A tyrosine on one of the target's helices lay against two binder side chains, touching a phenylalanine and hydrogen bonding to a glutamate. It belonged to an IrrE N-terminal-like domain-containing protein from Weeksellaceae, and the binder was a 75-residue minibinder. Every structure and binding effect described here was computed, and none was measured.

The target sequence: MKVNTIKIPIYHGELTMILCENWKEVNEKYSMEISDSSDGVVFTPEKEDGYSEYVVAFNRPPKGFVIAHECVHLVNHIFSDRGIRPDIFNDEPQAYLTGFFFQEIEKFLAN

The starting binder: NKVTIQDVVLSEYQKFKKKGEFDPEKILKALQKKFNLSEDVLEELKKAIEEAEDLFEAFFKASIILLEKEVEIKN

Computed backbone of the complex, before any changes:
Amino acid sequence: MKVNTIKIPIYHGELTMILCENWKEVNEKYSMEISDSSDGVVFTPEKEDGYSEYVVAFNRPPKGFVIAHECVHLVNHIFSDRGIRPDIFNDEPQAYLTGFFFQEIEKFLAN
Amino acid sequence: NKVTIQDVVLSEYQKFKKKGEFDPEKILKALQKKFNLSEDVLEELKKAIEEAEDLFEAFFKASIILLEKEVEIKN
Repeated sequence: MKVNTIKIPIYHGELTMILCENWKEVNEKYSMEISDSSDGVVFTPEKEDGYSEYVVAFNRPPKGFVIAHECVHLVNHIFSDRGIRPDIFNDEPQAYLTGFFFQEIEKFLAN
Repeated sequence: NKVTIQDVVLSEYQKFKKKGEFDPEKILKALQKKFNLSEDVLEELKKAIEEAEDLFEAFFKASIILLEKEVEIKN
């Protein structure tokens, strides 16, 4: 499986991006039960040291709409961990994070 | 748990947000006080901060540059 990890701007933590052939490797590594019907998934592994890790994984090269779907989940996880409530009238944090993750996932998939 | 580049950037962003202040020169000076910055990093930060349309964009782009360059935190 293909894996890359990047640091998240402004918010403490890392994003681990995964492209696998099937969910078995991911399920075994992270003790997950990802369904074969899933095209992509976002989750947060358990960490003891207080360092936040976020994982986005795909079991095949995703189309743009799948990437965008998972980016929304990534931003929601980051904000949820920090008690940040989305504000539709002041949404630049959500917009910049979403765009950044989309771009980084595309770069990861192209390599 | 060590203080990270992101922790410092977030802290400075929150100070400026609380004041309601978007001043590129003051943002750049605040980052200079917190990080050991070379001339080329200063120029990249200045350009990114001056081109930003809002406070979050300024600090978000600054965070990317500071992380990419692996700058040292002052202390």

That tyrosine was Tyr96, and with Pro93, Leu97 and Phe100 it gave the target a largely nonpolar helical surface. Alongside ran a target loop, from Ile8 to Gly13. The binder laid helix 4 across both features and brought helix 1 up to the loop. Each mutant was made from the best design so far, the incumbent, and compared with it. Mutations were always in the binder and came in pairs, so their separate effects could only be inferred.

The first mutant combined Gln6Met and Asp54Thr. Gln6 had hydrogen bonded to the backbone of target Ile8 and rested against Ile10, Tyr11 and His12, while Asp54, in a binder loop, sat by the like-charged target Glu92. The mutant ranked far worse, and no reliable bound structure emerged. Methionine lacked glutamine's amide, so the loss of the backbone bond was a plausible cause.

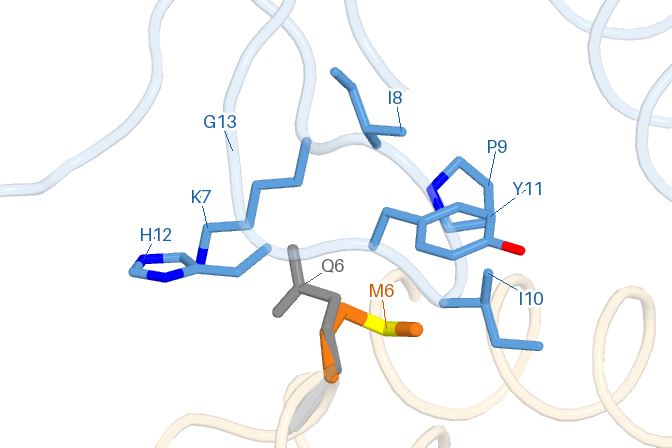
Gln6Met laid onto the incumbent's pose beside target Lys7 to Gly13, with the old side chain gray, the new one orange and target residues blue. Only one of the repeated predictions is pictured each time, with dashes for its possible hydrogen bonds; the text follows the consensus of the predictions, so the two can differ.

Next came Glu57Phe and Leu67Ala, both on helix 4. Glu57 was the glutamate bonded to target Tyr96, and Leu67 leaned on target Lys7. Together they were predicted to diminish binding greatly. The binder could not be placed with confidence, perhaps because phenylalanine offered no equivalent hydrogen bond and alanine had little reach.

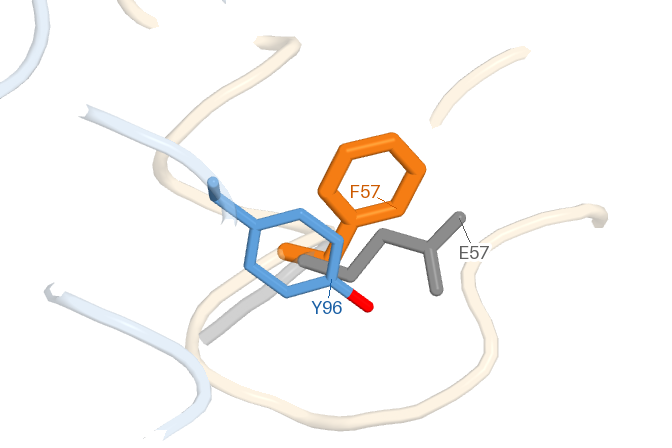
Glu57Phe beside target Tyr96.

Glu57Tyr changed the same partner of target Tyr96, while Phe60Trp enlarged a ring seated among target Pro9, Tyr96, Leu97 and Phe100. This mutant was predicted to bind worse. Tyr57 touched Tyr96 without a hydrogen bond, although binder Asp54 picked one up, and Trp60 traded Tyr96 for target Ile10. Binder Ile64 lost target Phe100 and binder Leu67 lost target Lys7, suggesting that the bulkier rings had shifted the helix.

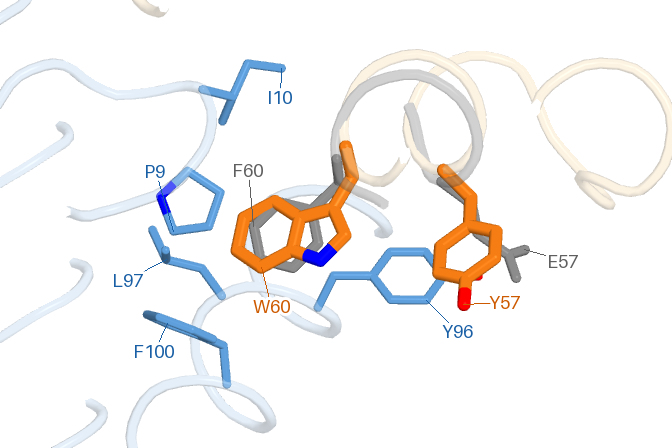
Phe60Trp and Glu57Tyr with target Pro9, Ile10, Tyr96, Leu97 and Phe100.

Phe56Tyr and Phe60Tyr each added a hydroxyl. Phe56 had lain against target Ile10, Tyr11, Pro93 and Tyr96, next to Phe60 in its nonpolar seat. The ranking was about the same, and the starting design stayed. Tyr56 hydrogen bonded to target Tyr11, but Tyr60 lost target Leu97, and binder Ile64 came away from target Pro9 and Phe100. A gain at one ring may have offset a loss at the other.

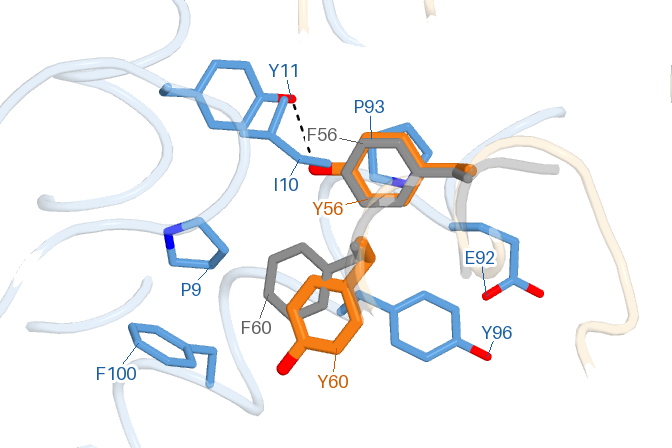
Phe56Tyr and Phe60Tyr among target residues including Pro9, Tyr11, Tyr96 and Phe100.

Tyr13Phe altered a helix 1 residue with no lasting target contact, and Leu67His replaced the leucine against target Lys7. By the score, the result was far inferior, with no dependable arrangement of the complex. Histidine may have been a poor substitute against the hydrocarbon stem of the lysine.

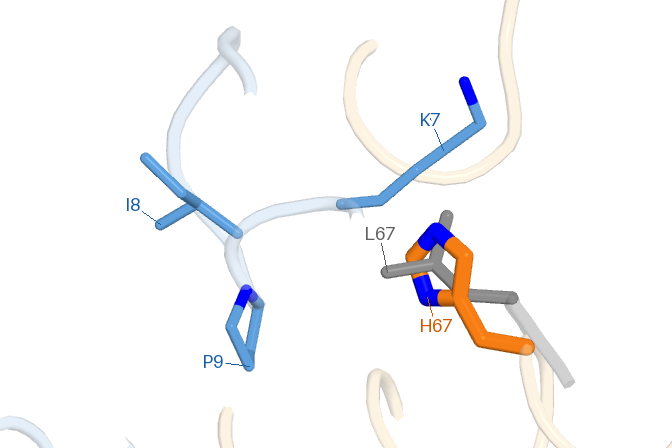
Leu67His near target Lys7, Ile8 and Pro9.

The next mutant paired Val9Tyr, at a residue that only grazed target Ile10, with Glu57Ile, at the hydrogen bond to target Tyr96. It ranked worse. Tyr9 bonded to the backbone of target Ile8 and Ile10, and binder Gln6 gained backbone bonds while losing its packing against target Ile10 and Tyr11. Ile57 still touched Tyr96 but could not bond to it. Apparently the new bonds along the loop did not repay what was given up.

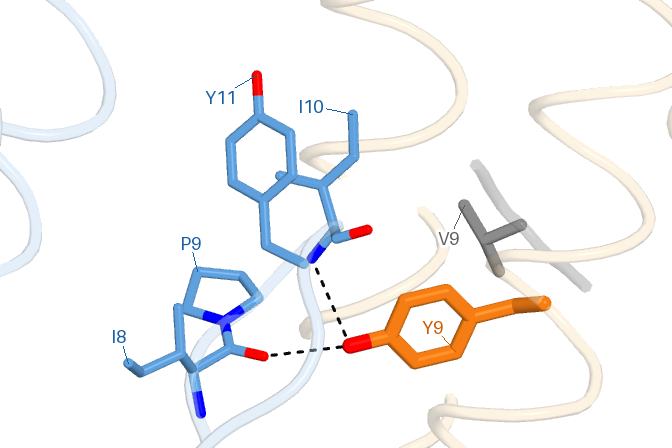
Val9Tyr beside target Ile8, Pro9, Ile10 and Tyr11.

Asp54Lys and Leu67Lys introduced positive charges where the old side chains had met target Glu92 and Lys7, respectively. Predicted binding was much worse, and the binder's position became uncertain. A lysine near Glu92 looked chemically reasonable, but one facing Lys7 may have replaced useful packing with repulsion.

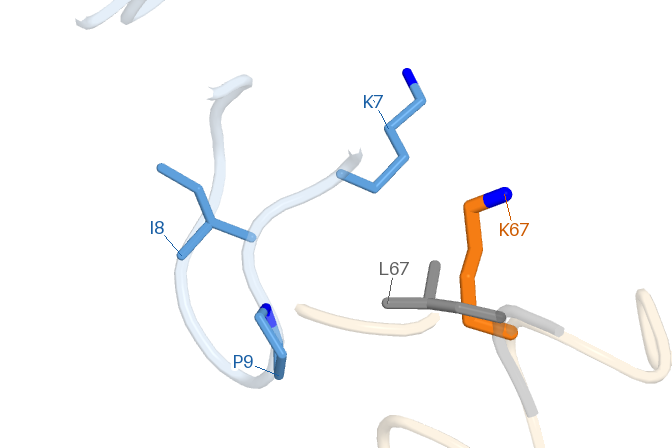
Leu67Lys near target Lys7, Ile8 and Pro9.

Phe56His and Phe60Trp changed both rings that bridged the target's loop and helical surface, each touching target Tyr96. The mutant ranked far below the incumbent and gave no trustworthy structure to inspect. A smaller, more polar ring beside an oversized one probably fitted this nonpolar patch poorly.

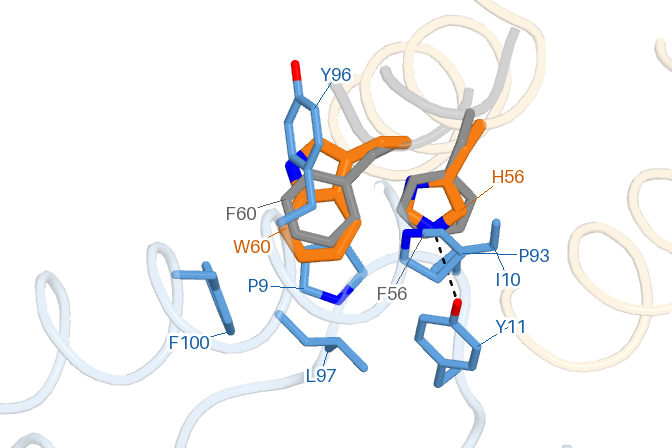
Phe60Trp and Phe56His with target residues including Pro9, Ile10, Pro93, Tyr96 and Phe100.

With Gln6Leu and Glu57Met, nonpolar side chains replaced those bonded to the target's Ile8 backbone and to its Tyr96. The pair was predicted to diminish binding sharply, and no convincing complex was found. Neither newcomer could reproduce the old hydrogen bond, which may have loosened both helices at once.

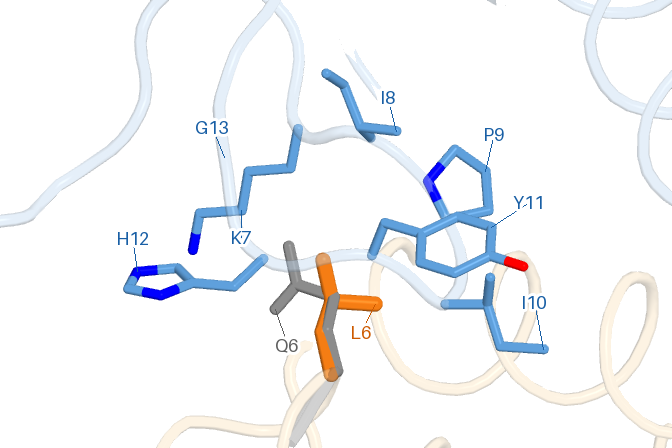
Gln6Leu laid onto the incumbent's pose, alongside target Lys7 to Gly13.

Asp7Phe and Phe59His involved lighter contacts: Asp7 had brushed target His12, and Phe59 had brushed target Ile10. This design was inferior by the score. Phe7 found no stable partner, His59 still only skimmed Ile10, and binder Tyr13 settled against that same isoleucine. These contacts did not explain the decline.

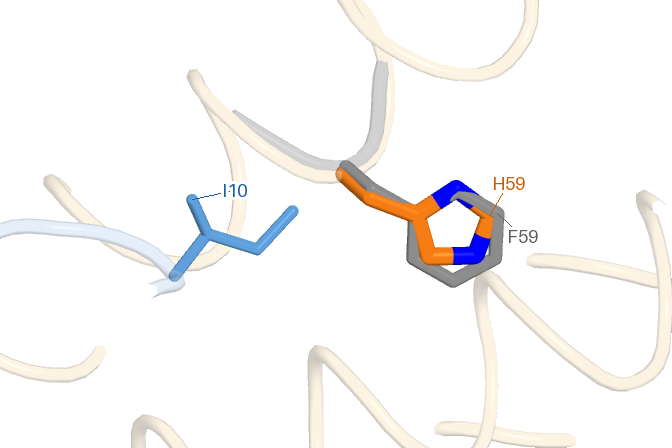
Phe59His beside target Ile10.

Leu10Tyr enlarged a helix 1 residue resting on target Tyr11, and Asp54Asn removed the negative charge next to target Glu92. The mutant was predicted to bind better and became the incumbent, carrying both mutations forward. Binder Tyr10 spread across target Ile10, Tyr11 and Arg82, Asn54 stayed against Glu92, and binder Gln6 gained a bond to the backbone of target Gly13. Broader packing, relief of repulsion or both could have been responsible.

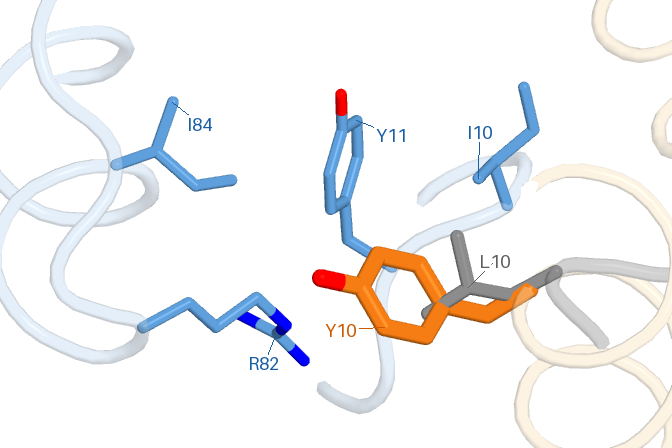
Leu10Tyr with target Ile10, Tyr11, Arg82 and Ile84.

On that background, Glu57Gln neutralized the partner of target Tyr96, and Leu67Asp put an acid where leucine had met target Lys7. The pair ranked far worse. Yet Gln57 kept the hydrogen bond, Asp67 still touched Lys7, and binder Gln6 merely rearranged its contacts on the loop. The contacts left so large a drop unexplained, though the charge at position 57 or the nonpolar bulk at 67 may have mattered.

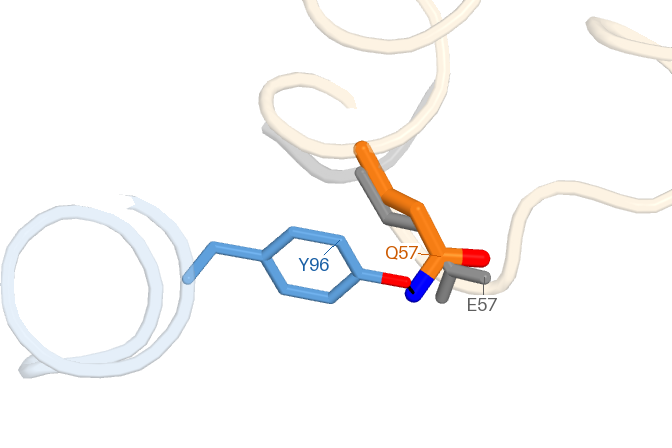
Glu57Gln beside target Tyr96.

Asn54Ala shortened the side chain against target Glu92, while Glu57Met replaced the one bonded to target Tyr96. The prediction was for worse binding. Ala54 hardly reached Glu92, Met57 lay on Tyr96 without a hydrogen bond, and binder Val9 lost its packing against target Ile10. As in the earlier mutants at position 57, giving up the carboxylate was a likely cost.

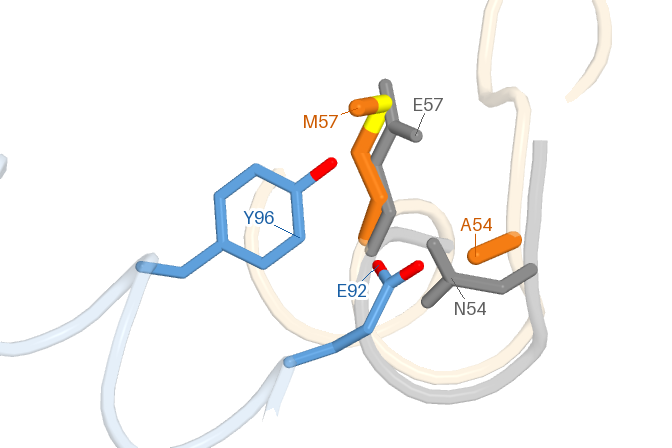
Glu57Met and Asn54Ala with target Glu92 and Tyr96.

Then came Phe59Leu and Ser63Asn. Phe59 had only glancing contact with target Ile10, whereas Ser63 sat against target Pro9 and Ile10 and bonded to the latter's backbone. The mutant ranked worse. Both new residues kept the old contacts, but binder Gln6 lost target Tyr11 and the Gly13 bond while gaining Pro9, and binder Asp7 closed on target His12. The larger asparagine may have nudged the binder along the loop.

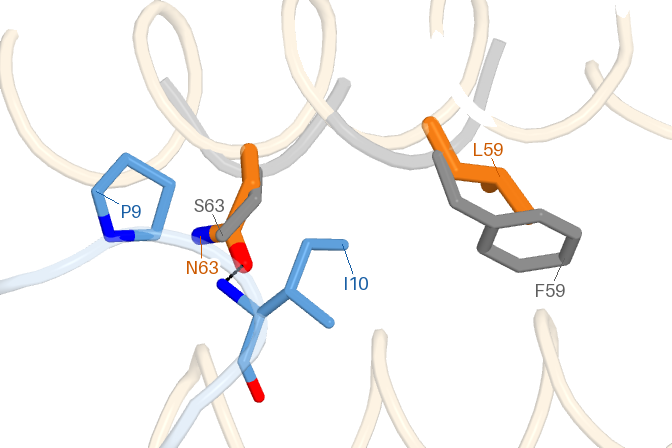
Ser63Asn and Phe59Leu beside target Pro9 and Ile10.

Tyr13Ile replaced a ring that now just reached target Pro93, and Asn54Ser changed the neighbor of target Glu92. Predicted binding was essentially unchanged, so the incumbent remained. Ile13 made no persistent contact, while Ser54 hydrogen bonded to Glu92. Position 54 seemed to accept another small, neutral polar residue, and the tyrosine at 13 had probably contributed little.

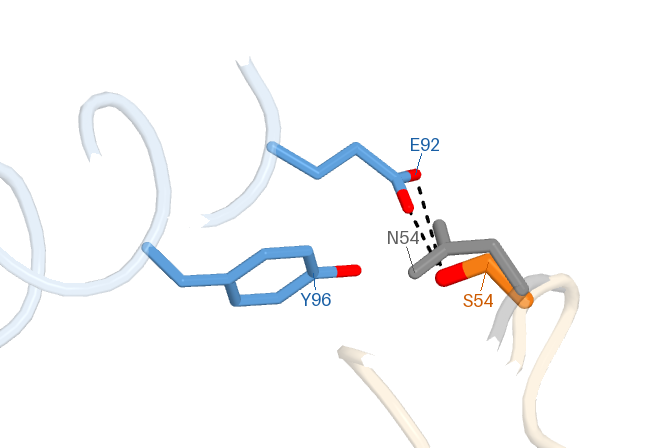
Asn54Ser with target Glu92 and Tyr96.

Tyr13Arg revisited that marginal contact with target Pro93, this time alongside Phe56Tyr, whose old ring lay against target Ile10, Tyr11, Glu92, Pro93 and Tyr96. The pair was predicted to boost binding, and both mutations passed into a new incumbent. Arg13 hydrogen bonded to target Tyr11. Tyr56 gave up Ile10 and Tyr11 but bonded to target Asn90, and binder Asn54 left Glu92. The two new residues may have complemented each other, since Tyr56 had itself bonded to Tyr11 in the earlier mutant without the arginine.

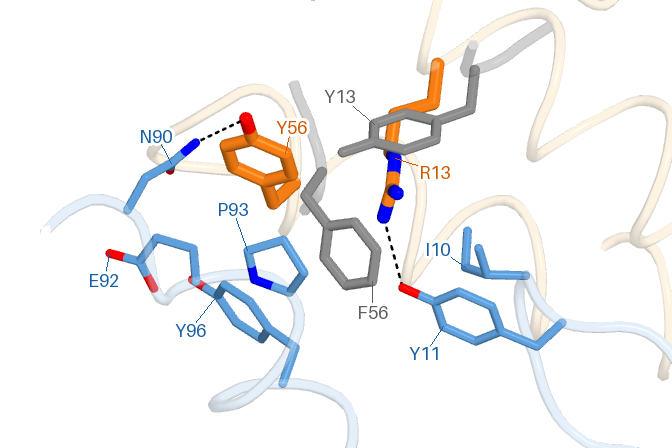
Phe56Tyr and Tyr13Arg with target residues including Tyr11, Asn90, Pro93 and Tyr96.

Gln6Ile and Ser63Leu replaced the side chains bonded to the target backbone at Ile8 and Ile10. The mutant was far inferior by the score, and its placement on the target was unresolved. Hydrocarbon side chains could supply neither bond, so they presumably left the loop's backbone without its polar partners.

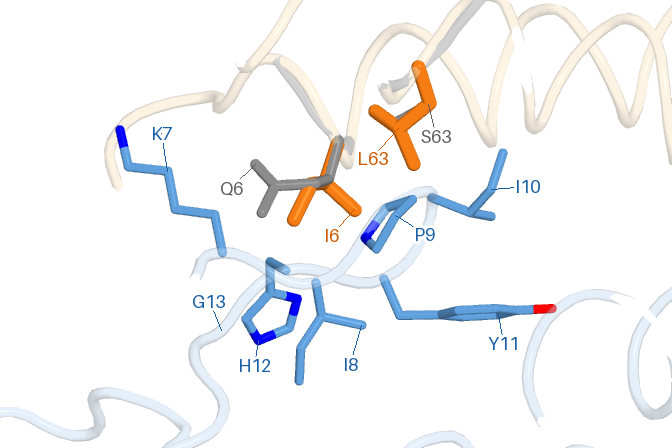
Gln6Ile and Ser63Leu laid onto the incumbent's pose, beside target Lys7 to Gly13.

Asp7Glu lengthened a residue that grazed target His12, and Phe60Tyr added a hydroxyl to the ring among target Pro9, Ile10, Tyr96, Leu97 and Phe100. This mutant was predicted to bind far worse and yielded no reliable complex. A hydroxyl in nonpolar surroundings may have been costly, but tyrosines at both 56 and 60 had been tolerated before. The changed background or Glu7 therefore probably played a part.

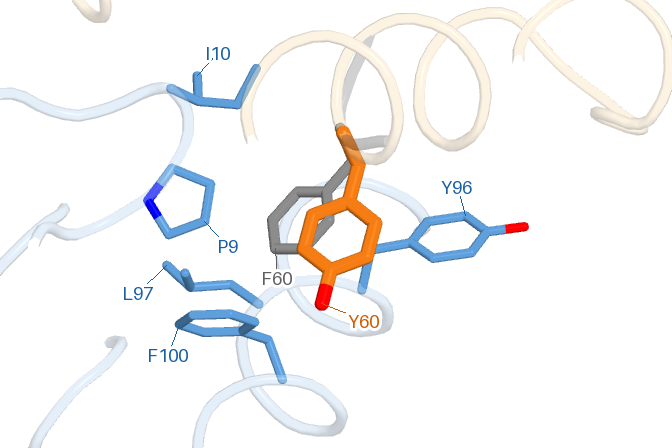
Phe60Tyr laid onto the incumbent's pose, among target Pro9, Ile10, Tyr96, Leu97 and Phe100.

Arg13Asn shortened the side chain bonded to target Tyr11, and Lys15Ala trimmed a helix 1 residue with no regular target contact. The mutant ranked far worse. Asn13 lost the bond and only brushed target Ile10, while Ala15 remained clear of the target. Arginine's reach may have become important once the ring at 56 had left Tyr11, although the removal of positive charge at both positions could also have counted.

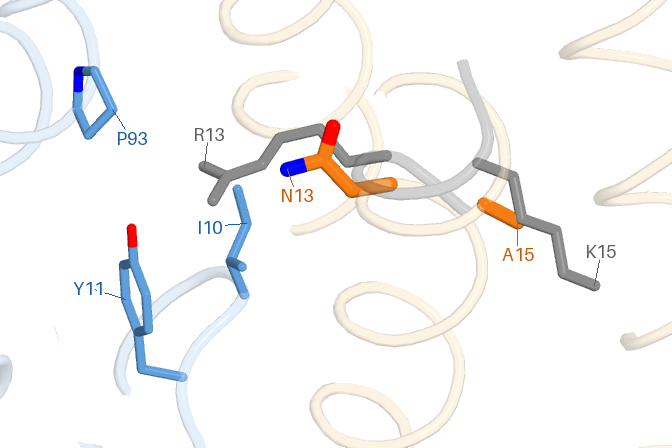
Arg13Asn and Lys15Ala with target Ile10, Tyr11 and Pro93.

The best design overall thus carried Leu10Tyr, Tyr13Arg, Asp54Asn and Phe56Tyr. It ranked far better than the start, and its interface was predicted with confidence.

Its sequence: NKVTIQDVVYSERQKFKKKGEFDPEKILKALQKKFNLSEDVLEELKKAIEEAENLYEAFFKASIILLEKEVEIKN

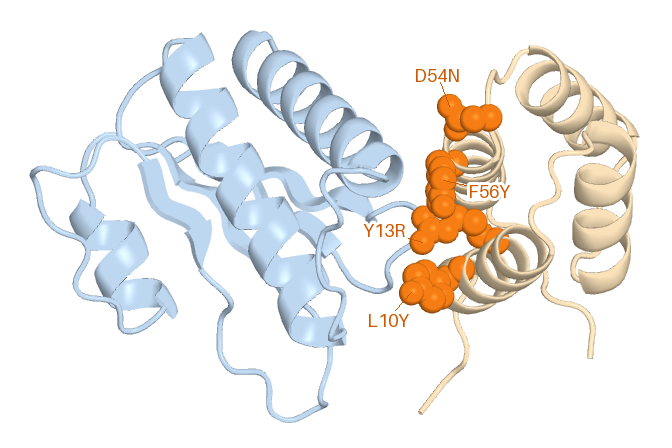
The whole final complex, with the target pale blue, the binder pale orange and the side chains changed by Leu10Tyr, Tyr13Arg, Asp54Asn and Phe56Tyr as orange spheres.

So what did this target want from a binder? Along its loop, the predictions favored polar side chains able to meet the backbone, with binder Gln6 at target Ile8 and the small binder Ser63 at target Ile10. Around target Tyr11, they favored a broad aromatic residue at binder position 10 and a long hydrogen bond donor, arginine, at 13.

On the target's helical surface, they favored phenylalanine at binder position 60, supported by Ile64 against target Pro9 and Phe100. The best design also had a tyrosine at 56 reaching target Asn90, a glutamate at 57 bonded to target Tyr96, and a neutral polar asparagine at 54, which ended up bonding to Tyr96 too. Leucine remained the preferred residue at 67, against target Lys7.

The predictions argued against nonpolar residues at binder position 6, tryptophan at 60, larger residues at 63, loss of the carboxylate at 57, and small or polar residues at 67, though each warning rested on paired mutations. Extra hydrogen bonds alone did not ensure a better rank. The predicted gains came when Gln6, Glu57, Phe60, Ser63 and Leu67 stayed in place and the binder's contacts were refined around them.